# Nanobody recognition of a COQ10 START domain protein

The target was the coenzyme Q-binding protein COQ10 START domain-containing protein from Polynucleobacter.

Target sequence: MAVLTLRRLDQVISKTILGIALLTTNLTVSADNLQDPFRVKANVVQQGDTFLITASYQSPLNQCQAYHFLTDYEAAKKVPGVIDSKATRHSDHKVLVERWAEEKILFFTIKLHTLIEYTEYPMKGTEFVQIKGDSKRFTGHWSILPNSSGTQIKYEGLLEPDSHLPMFILKYFIQNNLEDRFRFMAKMAADAQQLESACR

Starting nanobody, numbered sequentially along the chain: QVQLAESGGGLVQPGGSLRLSCSASGGISRFHTTGWYRQAPGKQRELVASIHKLAPGLTNYADSVKGRFTISRDNVEKRVYLEMNNLKPEDTAVYYCNAKRFGDDYWGQGTQVTVSS

Here is the predicted structure of the unmutated complex.
């Protein structure tokens, strides 16, 4: 009880205070690392008038669950910046997605309206291309890579913006927001795992 | 079934040049990443160069070939090339075309490059 407790209370208080300090220190310094169960990585590289956007995260979803999450195009409206997302299926593996997004960059509000065609590859991922919209080009793919912990989800996208803002401002905005957006999506996917019974 | 075909290997003197070419059944443009690996006798296969479909100017090179080798993609002929200049005896190896899509790897049968005096 207490002496376990008085002597061990001194050690427990010291170890608890040290453990709290270490835990607090670990929470402050390593909390970002330990609180990233999805191991999100995101990067943007500018090449002329285009950006190559790459990202990945670790998901607990299996391939089927990940595929259903990635192909739930209308759920994209839950992602910050996306105002609406409407999907029209043309065939088993071709989907047109009309998407509205809004971003605030410094003193400007950037509004985007796009029509995107997705080509679906069951269990493997998707490829997409902008058919019409507010960028000059937007195309890329999502890949589902199974592993022992579930799946690694990878994204590569090429964006050629059509904007009056300088490219370095756009790059700064993308780089500073990209990781948080992908972390949000990874959290959404993990939360949806419990509800996806179509993959039993 | 995806099949990759290499061409352009051969015997060349030190300081010489070769151009390797790779094509794929169904077209090379459908792959997300393409590139070249090599394997010298008694050594492990190593990356030589790779190029992304979406960002062809974003290339990766092994340190040992930087400045001498150039990878490129031809959108008209739908091929991936490796231009090899200032060849050295240590470049002697079997060179393999590699292509990746959705995490899957595809390999060619290889083409021999021999650099000897």
């Amino acid at each position: 009880m207490a002496v376990l407790t008085l002597r061990r209370l001194d050690q427990v208080i010291s170890k608890t205070i040290l453990g709290i300090a270490l835990l607090t220190t670990n929470l402050t310094v390593s909390a970002d690392n330990l609180q990233d169960p999805f191991r999100v990585k995101a990067n943007v590289v500018q090449q002329g008038d285009t950006f190559l956007i790459t990202a990945s995260y670790q998901s607990p979803l299996n391939q089927c669950q990940a595929y259903h999450f990635l192909t739930d195009y209308e759920a994209a409206k839950k992602v910050p910046g996306v105002i609406d997302s409407k999907a029209t299926r043309h065939s088993d593996h071709k989907v047109l997605v009309e998407r509205w997004a809004e971003e605030k960059i410094l003193f400007f509000t950037i509004k985007l309206h796009t029509l995107i065609e997705y080509t679906e590859y069951p269990m493997k991922g998707t490829e997409f291309v902008q058919i019409k919209g507010d960028s000059k080009r937007f195309t890329g793919h999502w890949s589902i890579l199974p592993n022992s912990s579930g799946t690694q989800i990878k994204y590569e996208g090429l964006l050629e913006p059509d904007s009056h803002l300088p490219m370095f401002i756009l790059k700064y905005f993308i780089q500073n927001n990209l990781e948080d957006r992908f972390r949000f999506m990874a959290k959404m996917a993990a939360d949806a795992q419990q509800l996806e019974s179509a993959c039993r | 079934q995806v099949q990759l075909a290499e061409s352009g290997g051969g015997l060349v003197q030190p300081g010489g040049s070769l151009r390797l070419s790779c094509s794929a059944s169904g077209g090379i443009s459908r792959f997300h990443t393409t590139g070249w690996y090599r394997q010298a006798p008694g050594k492990q296969r190593e990356l030589v160069a790779s190029i992304h479909k979406l960002a062809p100017g974003l290339t990766n090179y092994a340190d040992s070939v930087k400045g001498r080798f150039t990878i490129s993609r031809d959108n008209v002929e739908k091929r991936v090339y490796l231009e090899m200049n200032n060849l050295k005896p240590e470049d002697t190896a079997v060179y393999y075309c590699n292509a990746k899509r959705f995490g899957d790897d595809y390999w060619g049968q290889g083409t021999q490059v021999t650099v000897s005096s």

All structures were computed, and every verdict on whether a change helped, harmed or maintained binding was a prediction rather than a measurement.

## 1. Position 102

The CDR3 replacement p.Phe102Leu ranked far worse than the starting design, which served as the first template. The binder's Phe102 had rested against target Tyr121, the stretch from Lys124 to Glu127, Trp142 and Ser143. With leucine, no reliable bound arrangement emerged. Leucine is also hydrophobic, so the broad, flat ring was probably what this patch required.

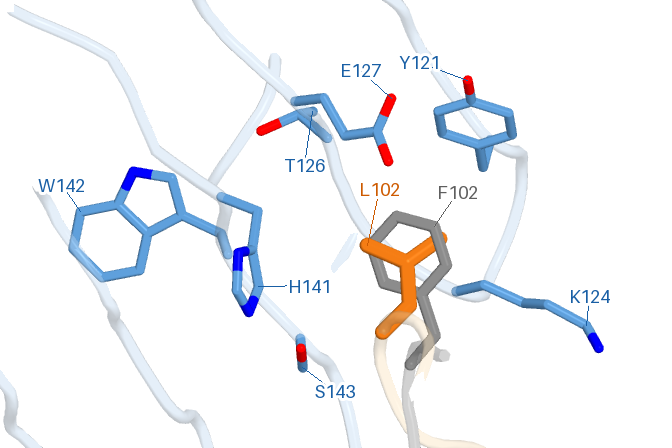
The replacement p.Phe102Leu beside target Tyr121, Lys124, Glu127 and Trp142, with the old side chain gray, the new one orange and target residues blue. Dashes in these pictures mark polar contacts in a single prediction; a bond that most other predictions lack is treated as absent in the text.

## 2. Position 52

With p.His52Asn in CDR2, the design ranked better and became the template. Histidine had only grazed target Glu156, whereas asparagine formed a hydrogen bond to it. The backbone of binder Gly57 also gained a hydrogen bond to target Gln47. The compact amide apparently suited the carboxylate and may have helped the loop settle.

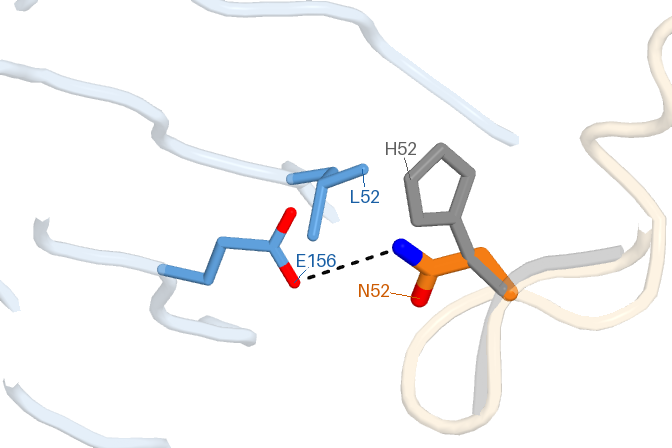
The replacement p.His52Asn with target Leu52 and Glu156.

## 3. Position 58

Introducing p.Leu58Phe into CDR2 made the design rank worse, and leucine was retained. It had lightly touched target Gln47 and Leu52. Phenylalanine sat more firmly against that Leu52, but binder Leu54 lost its contact with target Leu158. The bulkier ring may have gained its own contact by displacing a neighbor in the loop.

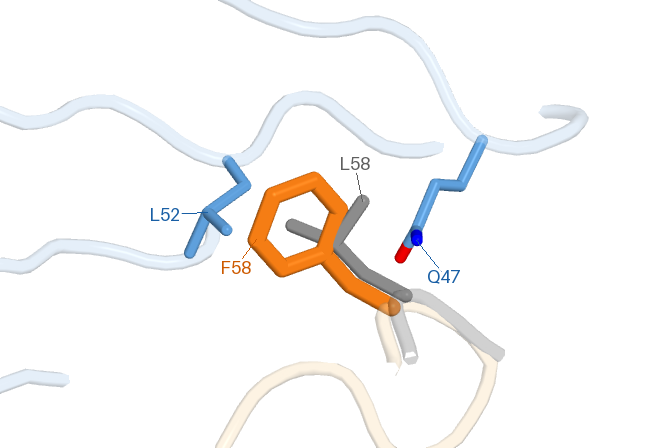
The replacement p.Leu58Phe with target Gln47 and Leu52.

## 4. Positions 100 and 101

The CDR3 pair p.Lys100Glu + p.Arg101Pro ranked far worse and was discarded. Binder Lys100 had made no lasting contact, but Arg101 had lain against target Tyr121, hydrogen-bonded to it and formed a salt bridge with target Glu127. The variant could not be placed on the target with confidence. Proline might have distorted the backbone next to binder Phe102, although this step alone could not separate the two replacements.

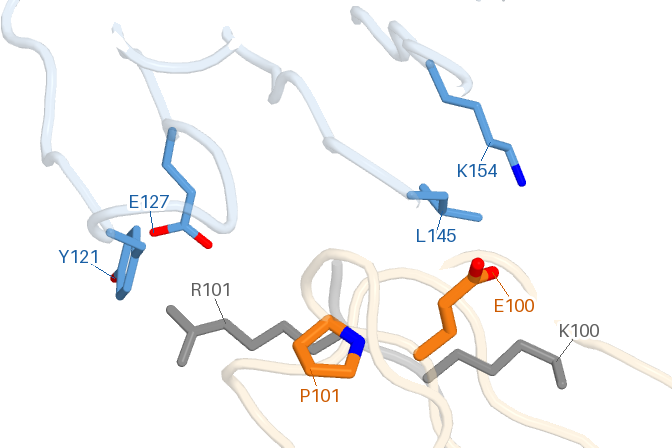
The replacements p.Lys100Glu + p.Arg101Pro with target Tyr121, Glu127, Leu145 and Lys154.

## 5. Position 100

On its own, p.Lys100Glu ranked better, and it was carried forward in the new template. Neither lysine nor glutamate engaged the target steadily, so the contacts did not explain the gain. The result did point to proline as the source of the loss in step 4.

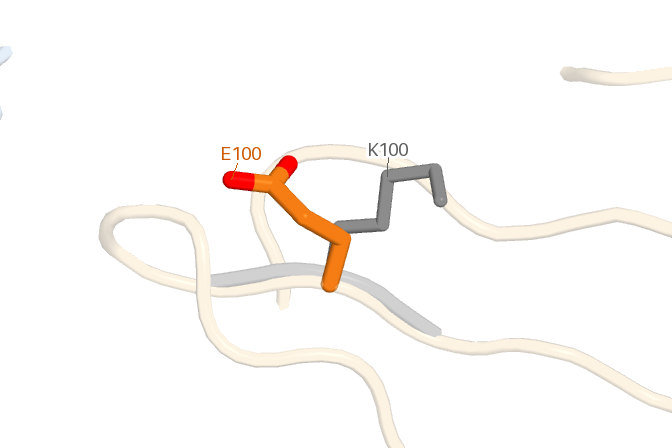
The replacement p.Lys100Glu, with no target residue near enough to be drawn.

## 6. Position 30

The CDR1 replacement p.Arg30His ranked level with the template and was not adopted. Arginine and histidine each merely brushed target Glu127. The positive charge seemed to contribute little from this peripheral position.

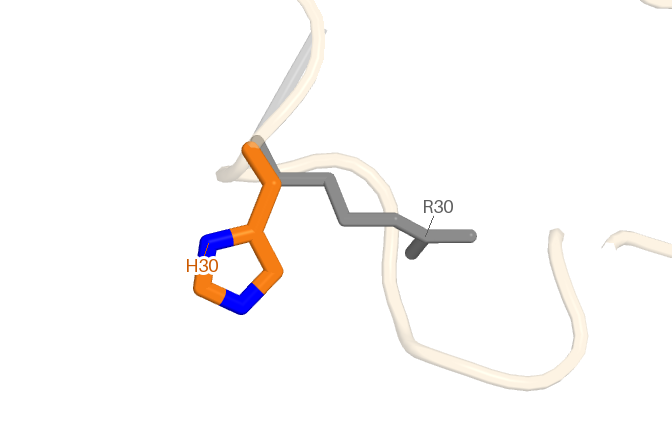
The replacement p.Arg30His, with no target residue within drawing range.

## 7. Position 101

Removing a side chain through p.Arg101Gly produced a design that ranked worse, so the template stood. Glycine kept none of arginine's interactions with target Tyr121 and Glu127. Binder Lys53 took up a salt bridge with that glutamate, while binder Leu54 lost touch with target Leu158. The substitute ion pair was evidently not enough, and glycine may also have loosened the backbone that positioned binder Phe102.

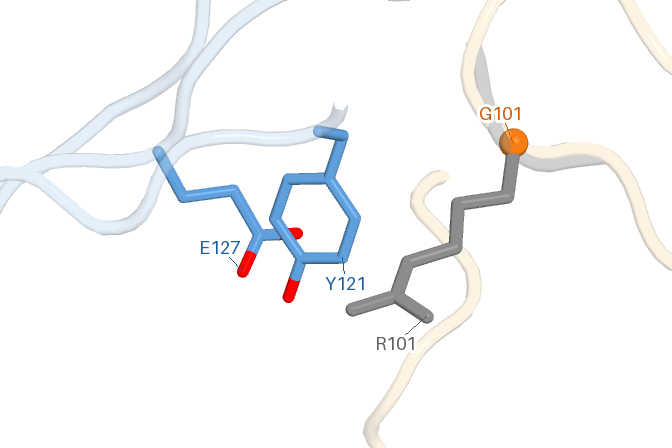
The replacement p.Arg101Gly with target Tyr121 and Glu127.

## 8. Position 32

The variant carrying p.His32Glu in CDR1 ranked worse and was set aside. Histidine had hydrogen-bonded to target Glu127 and His141 while resting against the latter. Glutamate preserved the interactions with His141 but brought a negative charge close to Glu127, probably exchanging attraction for repulsion. CDR2 was affected too: binder Leu54 separated from target Gly140, and binder Leu58 from target Gln47 and Leu52.

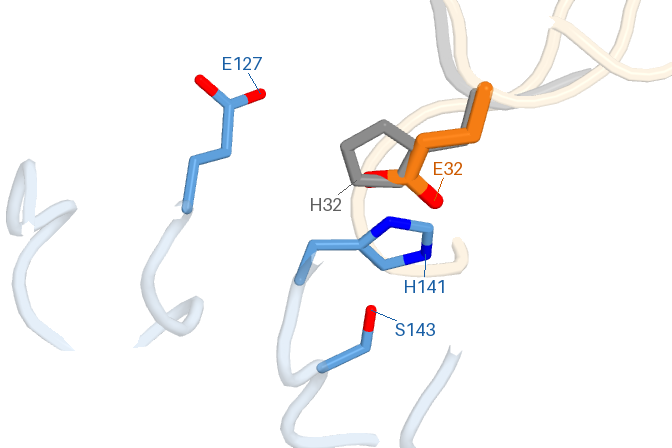
The replacement p.His32Glu with target Glu127, His141 and Ser143.

## 9. Positions 54 and 58

Together, p.Leu54Arg + p.Leu58Pro ranked far worse, and neither was kept. In the template, binder Leu54 covered target Leu52, Thr139, Gly140 and Glu156 through Leu158, while binder Leu58 met target Val45, Gln47 and Leu52.

Arginine stayed against target Gly140, hydrogen-bonded to its backbone and to His141, and formed a salt bridge with Glu156. Proline held no stable contact, and binder Ala55 left target Leu52. The new polar bonds apparently could not repay the lost hydrophobic contact, though the blame could not be divided between the replacements.

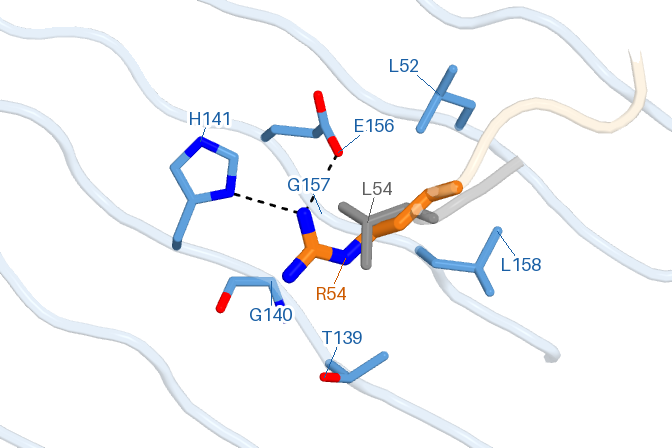
The replacement p.Leu54Arg with target Leu52, Gly140, His141, Glu156 and Leu158.

## 10. Position 105

The ranking was essentially unchanged by p.Asp105Gln in CDR3, and the template kept its aspartate. Neither side chain had a persistent partner on the target, consistent with the small consequence of removing this charge.

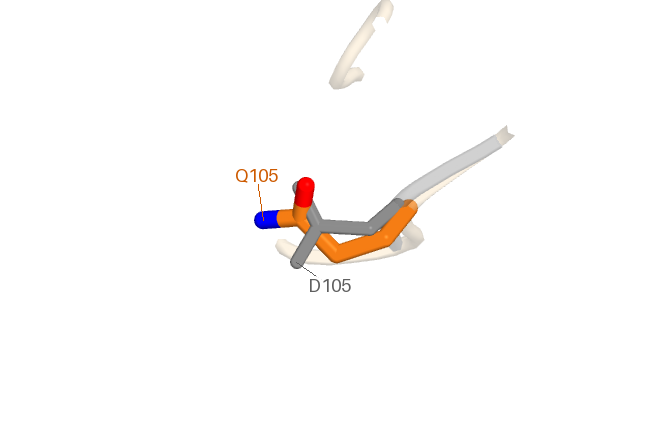
The replacement p.Asp105Gln, with no target residue close enough to appear.

## 11. Positions 29 and 101

The combination p.Ser29Asp + p.Arg101Leu ranked about the same as the template and was not taken forward. Binder position 29, in CDR1, stayed clear of the target with either residue. Leucine at 101 only skimmed target Glu127, giving up the salt bridge and the interactions with target Tyr121.

Unless the aspartate compensated indirectly, arginine's polar bonds were therefore dispensable. Set beside the glycine and proline results, this suggested that side-chain bulk or backbone shape mattered more here than charge.

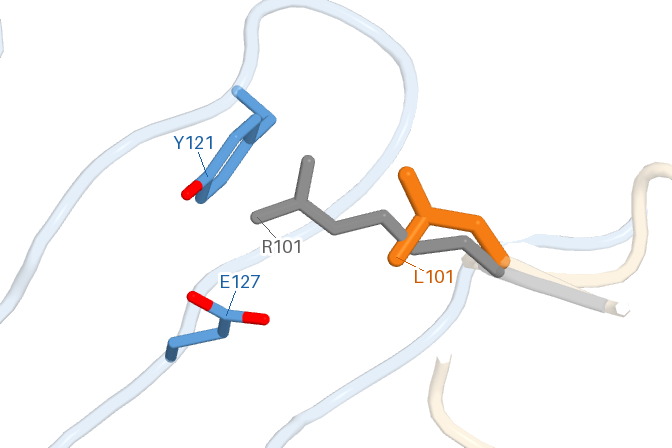
The replacement p.Arg101Leu with target Tyr121 and Glu127.

## 12. Positions 57 and 101

No clear difference in rank followed p.Gly57Asp + p.Arg101Lys, so the template remained. Lysine, also long and positively charged, reproduced arginine's interactions with target Tyr121 and Glu127. In CDR2, aspartate gave up the backbone hydrogen bond from position 57 to target Gln47 and made only glancing contact with it. Binder Leu58 also drew away from target Val45 and Leu52, yet the design tolerated these losses.

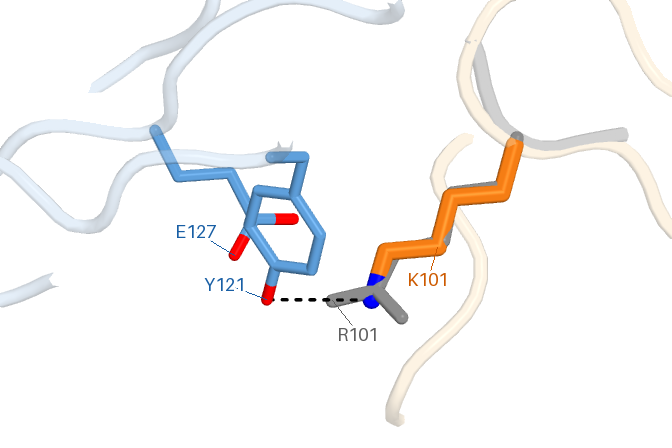
The replacement p.Arg101Lys with target Tyr121 and Glu127.

## 13. Position 57

The single replacement p.Gly57Glu ranked on a par with the template and did not displace it. Glycine's backbone hydrogen bond to target Gln47 gave way to the glutamate lying against the same residue. One modest interaction may simply have offset the other.

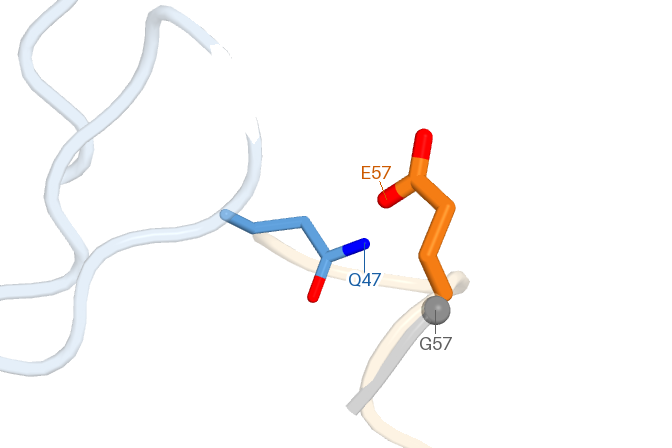
The replacement p.Gly57Glu with target Gln47.

## 14. Position 30

With p.Arg30Lys, the design ranked much as before, and arginine stayed. Lysine preserved both the positive charge and the marginal contact with target Glu127. As in step 6, the position seemed too loosely engaged to discriminate between side chains.

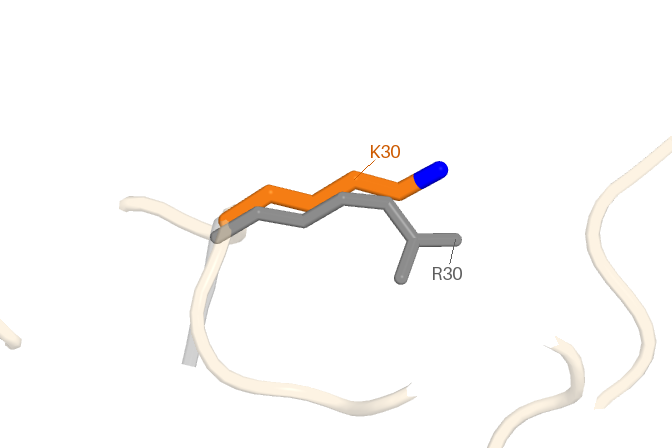
The replacement p.Arg30Lys, with no target residue lying near enough to be shown.

## 15. Positions 54 and 57

The CDR2 pair p.Leu54Gly + p.Gly57Asp ranked far worse and was dropped. Of leucine's broad footprint, glycine retained only faint contact with target Thr139 and Leu158, and the aspartate lost hold of target Gln47. The loop rearranged: binder Leu58 moved from target Val45 toward Leu158, the backbone of binder Thr59 hydrogen-bonded to Gln47, and binder Ala55 parted from target Leu52.

Because p.Gly57Asp had been tolerated in step 12, removal of the leucine side chain was the likelier cause, although it was not tested alone.

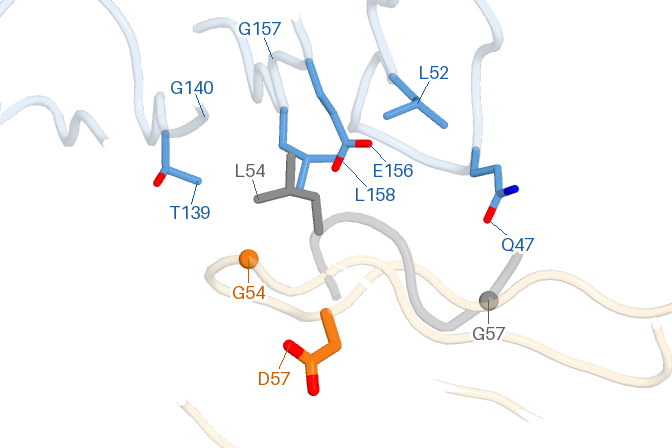
The replacements p.Leu54Gly + p.Gly57Asp with target Gln47, Leu52, Thr139, Glu156 and Leu158.

## 16. Positions 58 and 102

A design bearing p.Leu58Ser + p.Phe102Asp ranked far worse, leaving the template in place. Binder Leu58 had contacted target Val45, Gln47 and Leu52, and binder Phe102 had occupied the patch around target Tyr121 and Trp142. With small polar residues at both positions, the modelling yielded no trustworthy complex. Step 1 suggested that losing the ring could have been sufficient, and serine's share remained unknown.

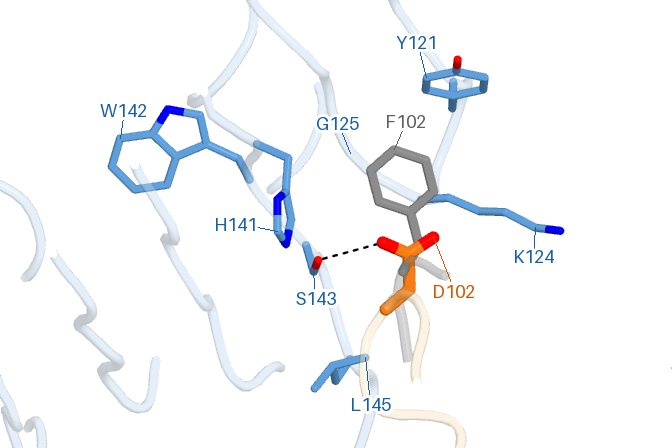
The replacement p.Phe102Asp with target Tyr121, Lys124, His141, Trp142 and Ser143.

## 17. Positions 55 and 105

The pair p.Ala55Gly + p.Asp105Gln ranked better, and both entered the template. Alanine in CDR2 had leaned on target Leu52, whereas glycine only lightly touched it and target Gln47. Binder position 105 still had no steady partner.

The surrounding loop shifted. Binder Leu54 gained a backbone hydrogen bond to target Gln47 while releasing target Leu52 and Gly140. Binder Pro56 settled against Gln47, and binder Leu58 exchanged target Val45 for target Thr54. Since p.Asp105Gln alone had been neutral, glycine probably drove the gain, perhaps by allowing a backbone turn less accessible to alanine, though cooperation between the two was not excluded.

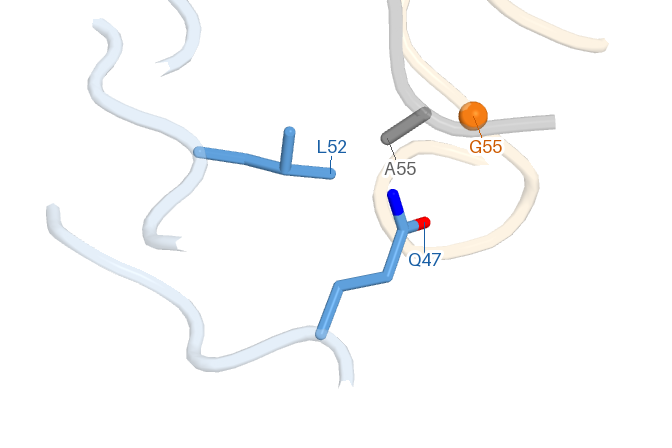
The replacement p.Ala55Gly with target Gln47 and Leu52.

## 18. Positions 101 and 104

The CDR3 replacements p.Arg101Tyr + p.Asp104Tyr ranked worse and were rejected. Tyrosine at 101 traded arginine's bonds for slight contact with target Tyr121, Lys124 and Glu127. Binder Asp104 had formed a salt bridge with Lys124, whereas its replacement lay against target Leu145.

Binder Lys53 paired with target Glu127, and binder Leu54 regained target Thr139 and Gly140. However, the contacts of binder Leu54 and Pro56 with target Gln47 disappeared, as did that of binder Leu58 with target Leu52. The lost ion pair at 104 and the disturbed CDR2 were plausible causes, but neither tyrosine was examined separately.

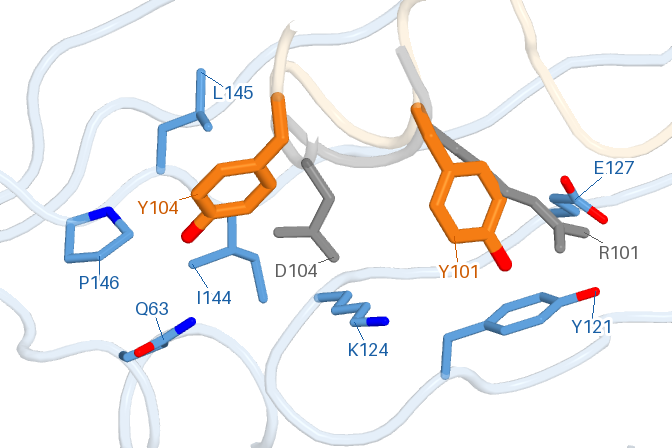
The replacements p.Arg101Tyr + p.Asp104Tyr with target Tyr121, Lys124, Glu127 and Leu145.

## The resulting design

The best design was the template from step 17, carrying p.His52Asn + p.Ala55Gly + p.Lys100Glu + p.Asp105Gln. It ranked far better than the starting nanobody, and its interface was predicted with confidence.

Final sequence: QVQLAESGGGLVQPGGSLRLSCSASGGISRFHTTGWYRQAPGKQRELVASINKLGPGLTNYADSVKGRFTISRDNVEKRVYLEMNNLKPEDTAVYYCNAERFGDQYWGQGTQVTVSS

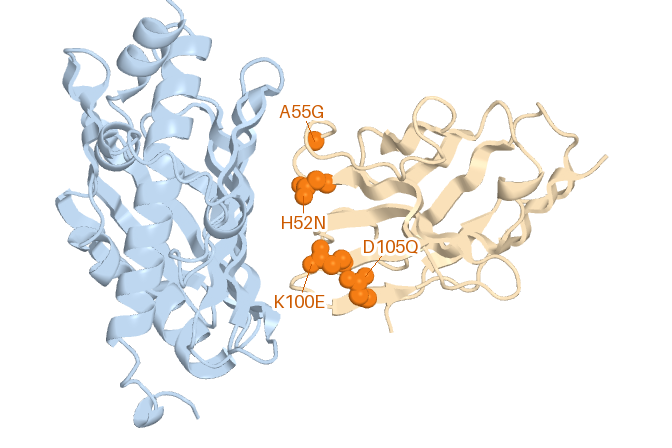
The whole final complex, with the target pale blue, the binder pale orange and side chains that differ from the start shown as orange spheres.

## What the predictions favored

The predictions favored two hydrophobic anchors on the target's strands: the aromatic ring of binder Phe102 by target Tyr121 and Trp142, and binder Leu54 across target Glu156 to Leu158. Every variant that altered either ranked far worse, although only Phe102 was replaced alone.

Around these anchors, the preferred polar residues complemented the target's charges. Binder His32 bonded to target Glu127 and His141, binder Asn52 offered a small amide to target Glu156, and binder Asp104 paired with target Lys124. Arginine at binder position 101 engaged target Tyr121 and Glu127, but lysine and even leucine were tolerated in paired replacements.

In CDR2, the models preferred glycine at 55, with the loop close to target Gln47, and leucine over phenylalanine at 58. Glutamate was favored over lysine at binder position 100 for reasons the contacts did not reveal, while positions 30, 57 and 105 accepted the alternatives tried. The changes to avoid, by these predictions, were shrinking either anchor, placing an acid at binder position 32 beside target Glu127, and putting glycine or proline at binder position 101.